# Shaping a nanobody interface against arsenate reductase

The starting design was a 116-residue nanobody that sat against a mostly helical surface of arsenate reductase from an Ignavibacteriales bacterium.

Target sequence: MKSLNKIKVYEKPTCTTCRKIAKAFSELGVDFEKINYYIDPFTKSKLKSLLIKMKMKPSELLRKNDEAFKKLKSQIEKLNENEILDLMIKNPDLVQRPIVEKGDKAILARPPERIKEII

Starting binder: EVQLQASGGGLVQAGGSLRLSCAASRSLESLFGWGWYRQAPGKQRELVASIVSDGGKHYPDSVKGRFAISRDNAENTVYLQMNSLKPEDTAVYYCNTRTPSLDGFWGQGTQVTVSS

Predicted structure:
């Protein structure tokens, strides 16, 4: 039961928002696991599961201010949601972070205040 | 900005009890989390109790079962009940809170001294 409620934070460690959340959780003694999705990449099934929990479409999770998105913008505009999901799996720079998962709930913690929706 | 006022420290014999209070300048319901920390001379500050907005509580093994954190939203106050005190609990105790944006604010310390 304890592991089913364990908080997971999907992140890039150099991301400022990611570091802020990790510091706050550590200082409060919140039991959580950091998952660097550049080292431990999302599977399609895992990312789809997170999107369902967040009530988001793949297109809504795109990191539109990133250089990787800007380079692929014209291609992305021609893709359906499943194709966008496939592209995100191949291109982790396209994925917004941090994602916080607890049990059957998940949120995109941008802005960080959204963590109150899940904790 | 959150202002915190910690109180309740003092001298107590081993086996005794103390209750620390941390009064906040704004509603506890507008904050994300609360922590009590302690620092003994020559040691790093350590968490001894926390409570987050969903009511989840956390304690290190060194105080689990002896310390209890609680909050009183009507009084905007967080408490640390410390029972079965030991000399190794001697430290300056600090309270801390975080806003939903995760900005942290600290109160001043209160000295707890446990005599053997």
């Amino acid at each position: 039961m304890k592991s089913l409620n364990k908080i997971k934070v999907y992140e890039k460690p150099t991301c400022t928002t990611c570091r802020k959340i990790a510091k706050a959780f550590s200082e409060l003694g919140v039991d959580f696991e950091k998952i660097n999705y550049y080292i431990d990449p999302f599977t399609k099934s895992k990312l789809k599961s997170l999107l369902i929990k967040m009530k988001m479409k793949p297109s809504e999770l795109l990191r539109k201010n990133d250089e990787a998105f800007k380079k692929l913008k014209s291609q992305i505009e021609k893709l359906n949601e499943n194709e966008i999901l496939d592209l995100m799996i191949k291109n982790p720079d396209l994925v917004q972070r941090p994602i916080v998962e607890k049990g059957d709930k998940a949120i995109l913690a941008r802005p960080p205040e959204r963590i109150k929706e899940i904790i | 900005e959150v202002q915190l006022q910690a109180s309740g420290g003092g001298l107590v014999q081993a086996g005794g009890s103390l209750r620390l209070s941390c009064a906040a300048s704004r509603s506890l319901e507008s904050l994300f989390g609360w922590g009590w920390y302690r620092q003994a001379p020559g040691k790093q500050r350590e968490l001894v109790a926390s409570i987050v907005s969903d009511g989840g509580k956390h304690y290190p093994d060194s105080v689990k079962g002896r310390f209890a954190i609680s909050r009183d939203n009507a009084e905007n106050t967080v408490y640390l009940q410390m029972n079965s005190l030991k000399p190794e609990d001697t430290a300056v105790y600090y309270c801390n809170t975080r806003t939903p944006s995760l900005d942290g604010f600290w109160g001043q310390g209160t000295q707890v001294t446990v005599s053997s």

Numbering is sequential along each chain and follows no antibody scheme. The binder's CDR3 reached across two target helices, with Arg98 and Asp103 forming salt bridges to target Glu27 and Lys20, and Pro100 lying against target Glu113 and Lys116. In CDR1, Phe32 met a hydrophobic patch of target Phe25, Leu28, Ile115 and Ile119. CDR2 covered the target's Gly29 loop and C-terminal Ile119.

Nothing was measured in a lab: every structure and effect below came from a computational model's assessment of the interface.

## CDR3 and its neighbors along the target helices

Round 1 tried Arg98→Tyr, and its predicted affinity came out ahead of the starting design's. The arginine had touched target Ala24 and paired with Glu27. Tyrosine kept Ala24, replaced the salt bridge with a hydrogen bond, and added packing against target Glu27 and Leu28. Covering more helix with a ring apparently outweighed two losses elsewhere: binder His58's hydrogen bond to target Gly29 and binder Ser101's packing against target Glu113. This became the running best.

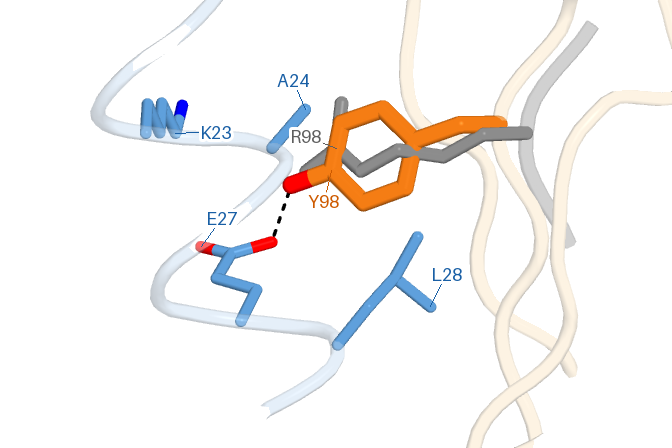
Arg98→Tyr, with the old side chain in gray, the new one in orange, and target Lys23, Ala24, Glu27 and Leu28 in blue. Here and below, any dashes link polar atoms that lie close in one sampled model; the description keeps to bonds found in a majority of the models.

Round 2 tried Tyr98→Asp, for which the computed result was far weaker binding. The model could not place the binder reliably, so there were no new contacts to read. A short carboxylate would plausibly give up the ring's packing and be repelled by target Glu27. Tyr98 stayed.

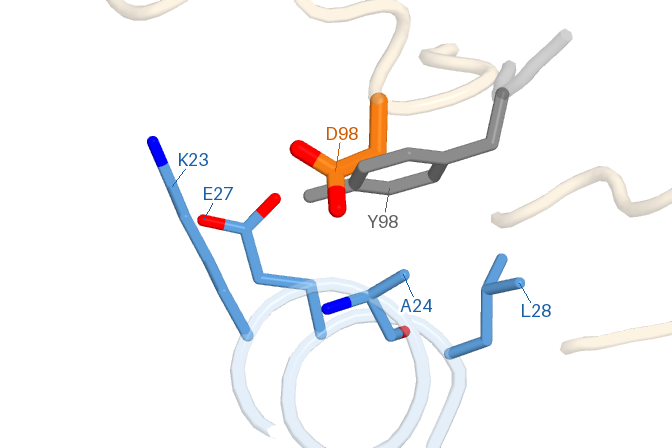
Tyr98→Asp laid onto the earlier design's pose, beside target Lys23, Ala24, Glu27 and Leu28.

With Gly33→Pro and Asn96→Ser in round 3, the binder ended up with worse predicted binding. Pro33 in CDR1 pressed against target Leu28, which glycine had only grazed, while Ser96 in CDR3 lost asparagine's faint contacts. Although some contacts appeared elsewhere, binder Phe32 left target Phe25, Leu28 and Ile119 and met Lys116. Proline may have displaced its neighbor, but the two mutations were not separated. Neither was kept.

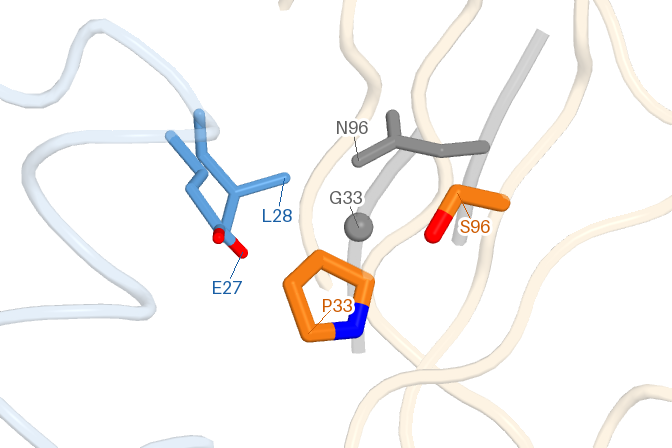
Gly33→Pro and Asn96→Ser near target Glu27 and Leu28.

Round 4 combined Gly35→Arg and Ser101→Arg, which the prediction made far worse at holding the target. Binder Gly35 had sat just within reach of target Leu28, and Ser101 had used its backbone to hydrogen-bond with target Lys20. No dependable arrangement emerged for the variant. Crowding at position 35 or charge repulsion near target Lys20 could have been responsible, and both mutations were dropped.

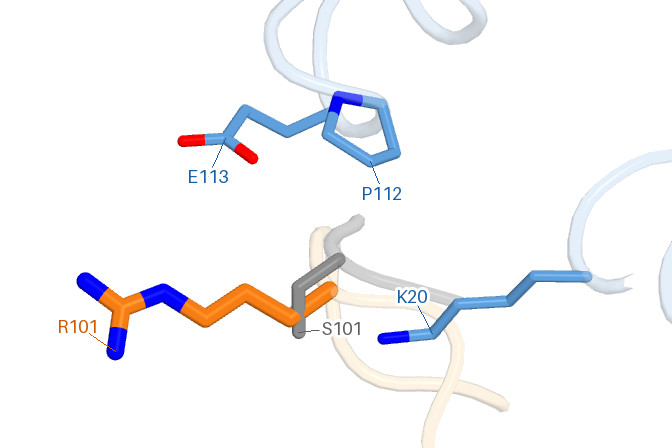
Ser101→Arg with target Lys20, Pro112 and Glu113.

For Pro100→Tyr in round 5, the modelled effect on binding was favorable. Tyrosine retained proline's packing against target Glu113 and Lys116 and added a backbone-to-backbone hydrogen bond with Glu113. Binder Ser101 also gained a hydrogen bond to that glutamate, while Asp54 lost its backbone bond to target Ile119. Proline has no amide hydrogen and restricts the backbone, so replacing it may have let the loop settle while supplying a larger contact surface. Tyr100 joined the running best.

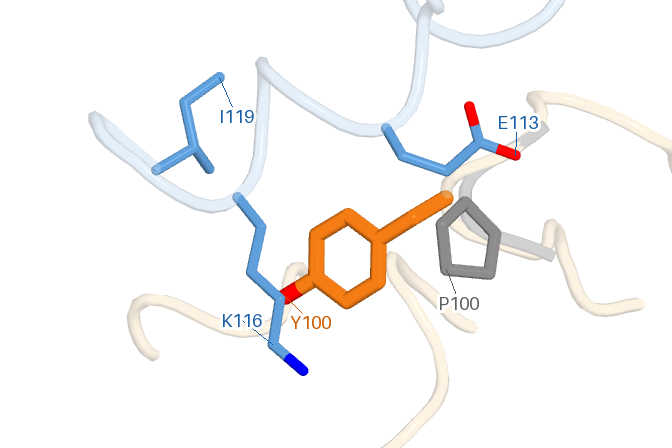
Pro100→Tyr beside target Glu113, Lys116 and Ile119.

## The hydrophobic patch and the target's C-terminus

Round 6 paired Phe32→Trp with Tyr100→Trp, and predicted affinity fell behind the running best. Trp32 added target Ala24 and Val30 to phenylalanine's contacts. Trp100 lay against target Ile115 and Lys116 but lost both the packing and the backbone bond with Glu113. That loss, or too much bulk at either site, might explain why wider coverage of the patch did not pay. The pair was discarded.

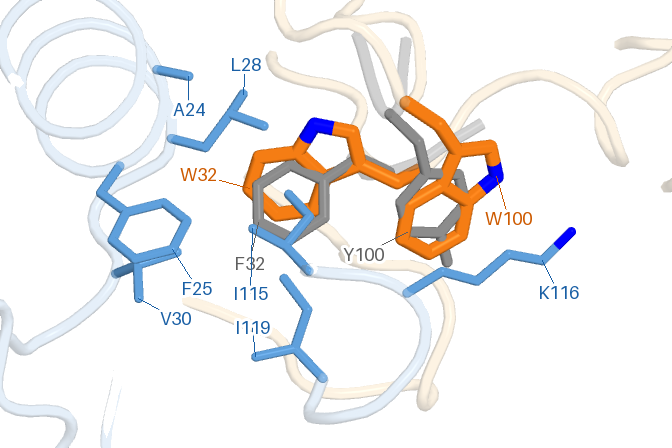
Phe32→Trp and Tyr100→Trp among target Ala24, Phe25, Leu28, Val30, Ile115, Lys116 and Ile119.

Gly33→Leu and Ser53→Thr, in round 7, were computed to weaken binding. Leu33 reached target Ala24, Phe25 and Leu28, but binder Phe32 lost target Leu28 and Ile119, and Tyr98 stopped packing against target Glu27. In CDR2, Thr53 only brushed target Ile119, as serine had. As in round 3, a side chain at position 33 seemed to compete with its neighbors, although it was not tested alone. The running best was unchanged.

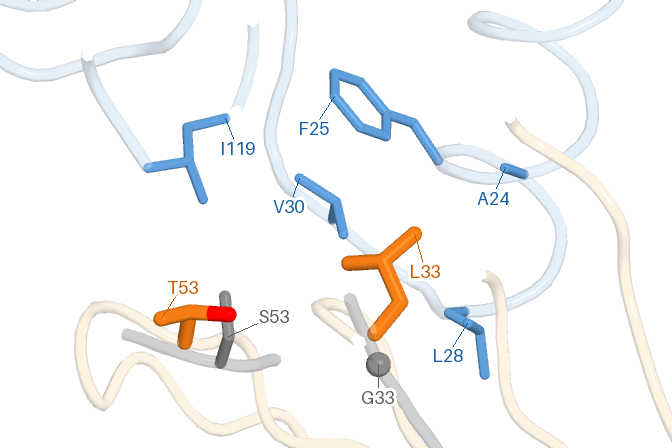
Gly33→Leu and Ser53→Thr with target Ala24, Phe25, Leu28, Val30 and Ile119.

As for round 8, Ser53→Thr with Tyr100→Ile left the design binding worse in the model. Thr53 again made only marginal contact. Ile100 still touched target Glu113 but gave up the backbone bond to it and the packing against Lys116, while binder Asp54 regained its backbone bond to target Ile119. Isoleucine's shorter reach was a plausible cause, though a cost from threonine could not be excluded. Neither was retained.

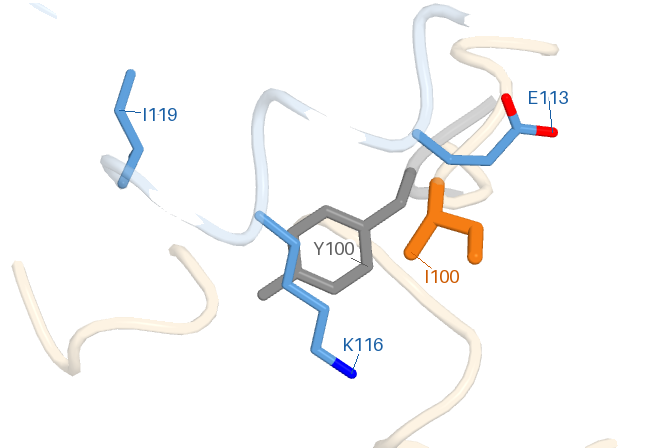
Tyr100→Ile near target Glu113, Lys116 and Ile119.

Round 9 tried Phe32→Leu, which according to the prediction made the binder better at holding the target. Leucine kept target Phe25 and Leu28 while releasing Ile115 and Ile119. Binder Tyr100 exchanged its backbone bond with target Glu113 for a hydrogen bond to the backbone of Ile119, and framework Tyr37 gained packing against target Glu27. Binder Ser101 lost its bond to target Lys20, and Leu102 lost target Ala24. The smaller hydrophobe perhaps allowed a better overall fit, and it was carried forward.

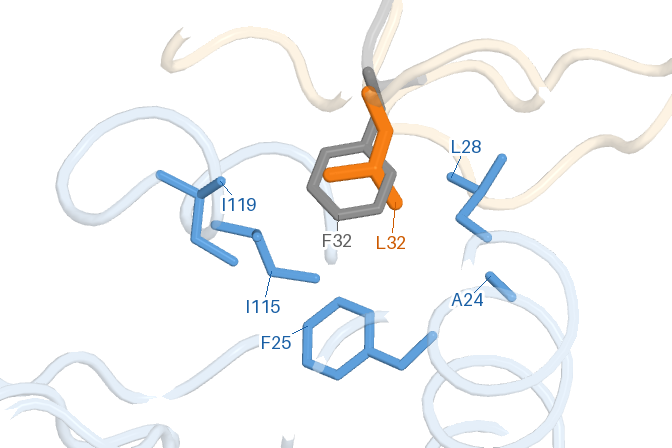
Phe32→Leu among target Ala24, Phe25, Leu28, Ile115 and Ile119.

## The CDR2 edge and the CDR3 loop

For His58→Ser in round 10, the predicted effect on binding was about nil. Histidine had rested on target Gly29, which serine scarcely reached, so that loop contact seemed to contribute little. His58 remained.

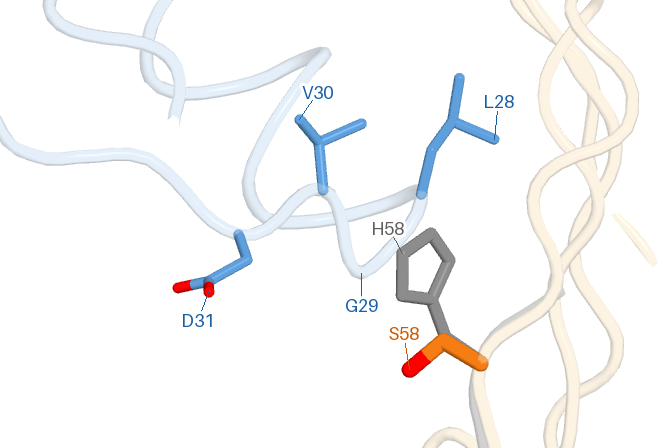
His58→Ser beside target Leu28, Gly29, Val30 and Asp31.

Round 11 tried Leu102→Ala, whose modelled affinity came out far behind the running best. Alanine still touched target Lys20 and Ile21 but no longer reached Pro112, and a regained salt bridge from binder Asp103 to target Lys20 did not compensate. Leucine probably mattered because it was long enough to bury nonpolar surface on both helices. It stayed in place.

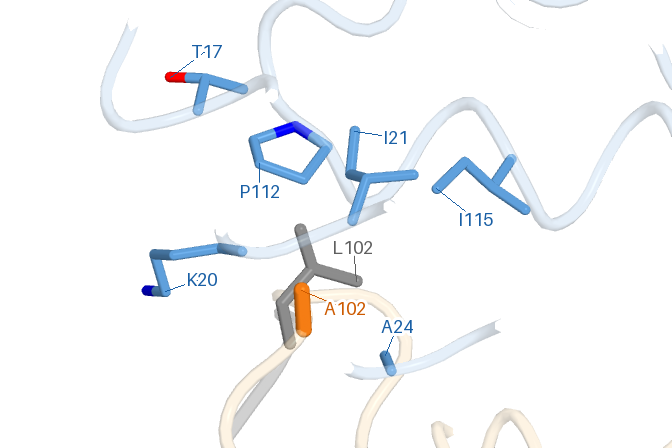
Leu102→Ala with target Thr17, Lys20, Ile21, Ala24, Pro112 and Ile115.

For Asp54→Asn in round 12, computed binding was essentially unaltered. The similarly shaped amide kept its packing against target Ile119 and lost the salt bridge to target Lys102. Charge pairs often gain little once the cost of shedding water is paid, which may have applied here. The running best kept Asp54.

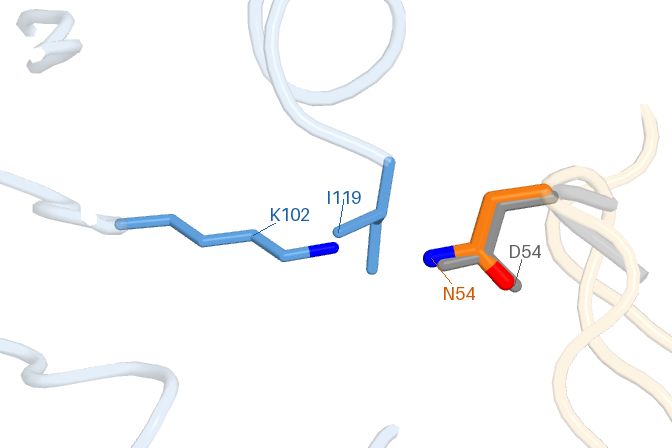
Asp54→Asn beside target Lys102 and Ile119.

With Ser101→Ile in round 13, the design was predicted to bind far worse. Serine's hydrogen bond to target Glu113 gave way to simple packing against that residue. This suggested that the carboxylate needed a polar partner and was poorly served by a branched hydrocarbon. Ser101 was retained.

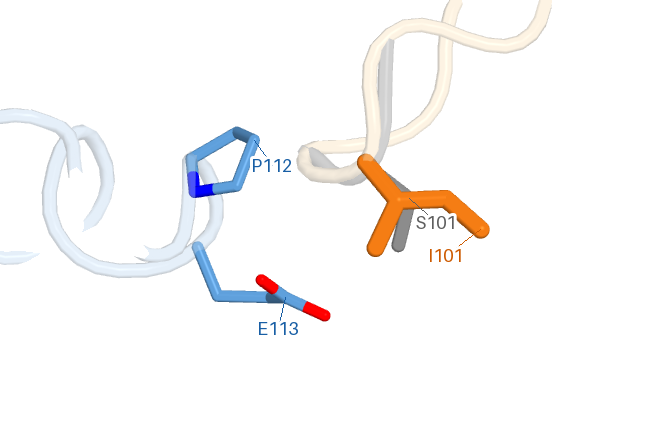
Ser101→Ile next to target Pro112 and Glu113.

Round 14 tried the reversion Tyr98→Arg, which the prediction made worse at holding the target. The salt bridge to target Glu27 returned, but the ring's packing against Glu27 and Leu28 disappeared, and the positive charge sat close to target Lys23. Binder Leu32 also lost target Phe25, and Tyr100 lost its bond to target Ile119. As in round 1, this site appeared to value coverage over charge pairing, and Tyr98 stayed.

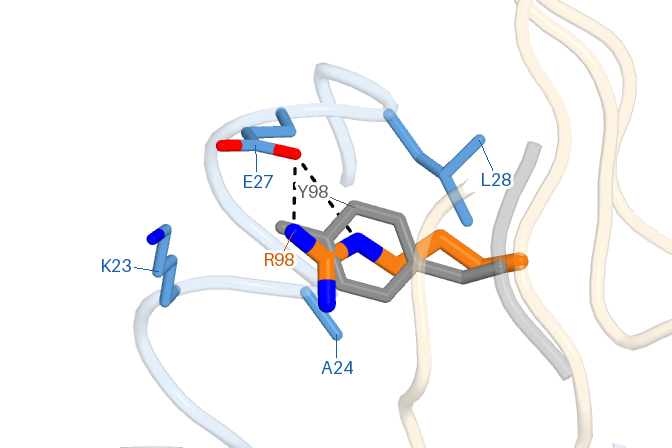
Tyr98→Arg with target Lys23, Ala24, Glu27 and Leu28.

## The loops around target Ile119

Round 15 combined Ser30→Phe and Val52→Leu, with a favorable predicted effect on binding. Ser30 had skimmed target Lys116, and Phe30 found no lasting contact. Leu52 packed against target Leu28, Val30 and Ile119, all of which valine had barely reached. Binder Glu29 regained a backbone hydrogen bond to target Lys116, while Tyr37 lost its packing against target Glu27 and Ser53 its bond to target Ile119. Leucine filling a gap was an attractive explanation, but neither mutation was tested alone. Both entered the running best.

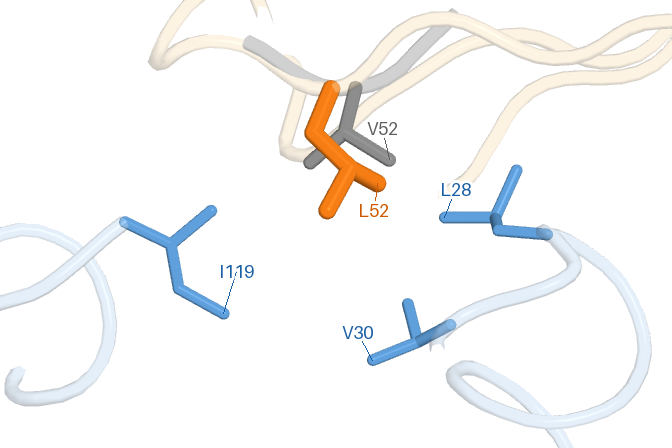
Val52→Leu among target Leu28, Val30 and Ile119.

Round 16 tried Gly33→Asp with Tyr100→Ala, and expected affinity dropped far behind the running best. The model gave no trustworthy placement. Alanine removed a ring that had covered target Glu113, Ile115 and Lys116, while aspartate would have put a charge beside hydrophobic target Leu28. Either could have done the damage, and neither was kept.

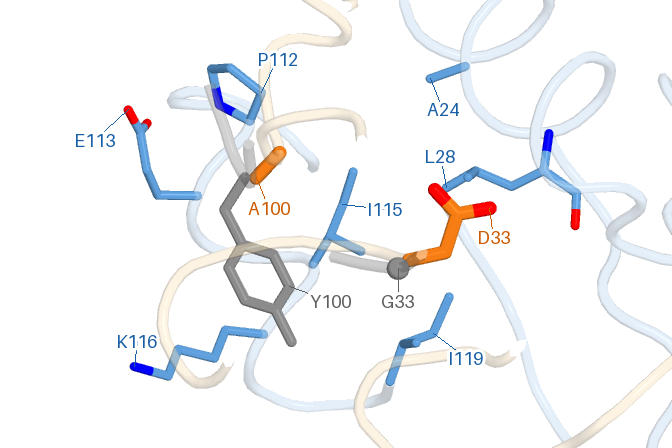
Tyr100→Ala and Gly33→Asp laid onto the earlier design's pose, with target Ala24, Leu28, Pro112, Glu113, Ile115, Lys116 and Ile119.

Asp54→Arg and Tyr100→Asn, in round 17, were computed to give far weaker binding. Arg54 kept target Ile119 and added a backbone bond to it, but lost the salt bridge to target Lys102 and approached the like-charged Lys105. Asn100 touched only target Glu113, and binder Glu29 and Leu32 lost their contacts with target Lys116 and Phe25, respectively. Repulsion and lost packing may both have contributed. The pair was rejected.

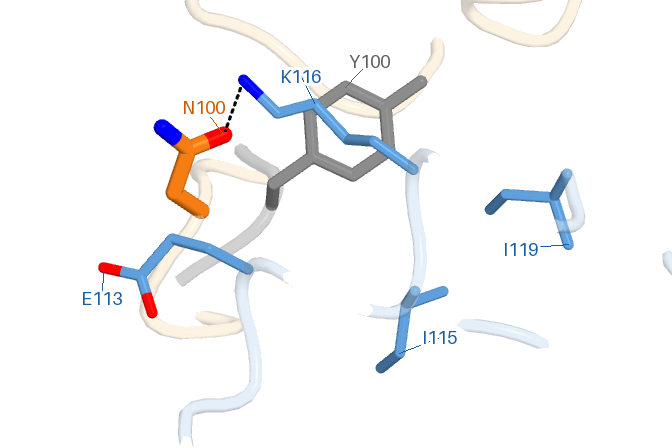
Tyr100→Asn beside target Glu113, Ile115, Lys116 and Ile119.

## The interface as a whole

The overall best was the round 15 design, carrying Ser30→Phe, Phe32→Leu, Val52→Leu, Arg98→Tyr and Pro100→Tyr. Its predicted binding was far better than the starting design's, and its interface was modelled with confidence.

Final binder: EVQLQASGGGLVQAGGSLRLSCAASRSLEFLLGWGWYRQAPGKQRELVASILSDGGKHYPDSVKGRFAISRDNAENTVYLQMNSLKPEDTAVYYCNTYTYSLDGFWGQGTQVTVSS

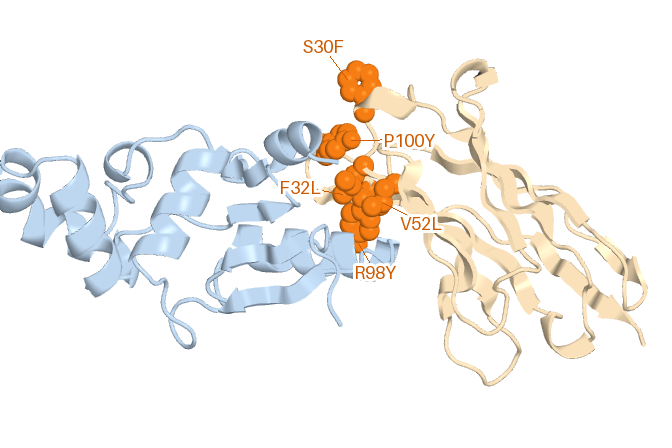
The whole final complex, with the target in pale blue, the binder in pale orange, and side chains that differ from the start as orange spheres.

The predictions favored well-fitted hydrophobic side chains around target Phe25, Leu28, Val30 and Ile119: leucine at binder position 32 and, less certainly, at 52. In CDR3 they favored Tyr98 across target Ala24, Glu27 and Leu28, and Tyr100 along the target's C-terminal helix, each combining packing with a hydrogen bond. They strongly preferred a small polar serine at 101 for target Glu113 and a full-length leucine at 102 to span target Ile21 and Pro112. Binder His58's packing and Asp54's charge seemed dispensable.

The predictions argued against aspartate or arginine at binder position 98, a branched hydrophobe at 101, and shortening 102. On the weaker evidence of paired mutations, they also favored keeping glycine at 33 and 35, and avoiding tryptophan at 32 and 100, smaller side chains at 100, and a positive charge at 54 near the target's lysines.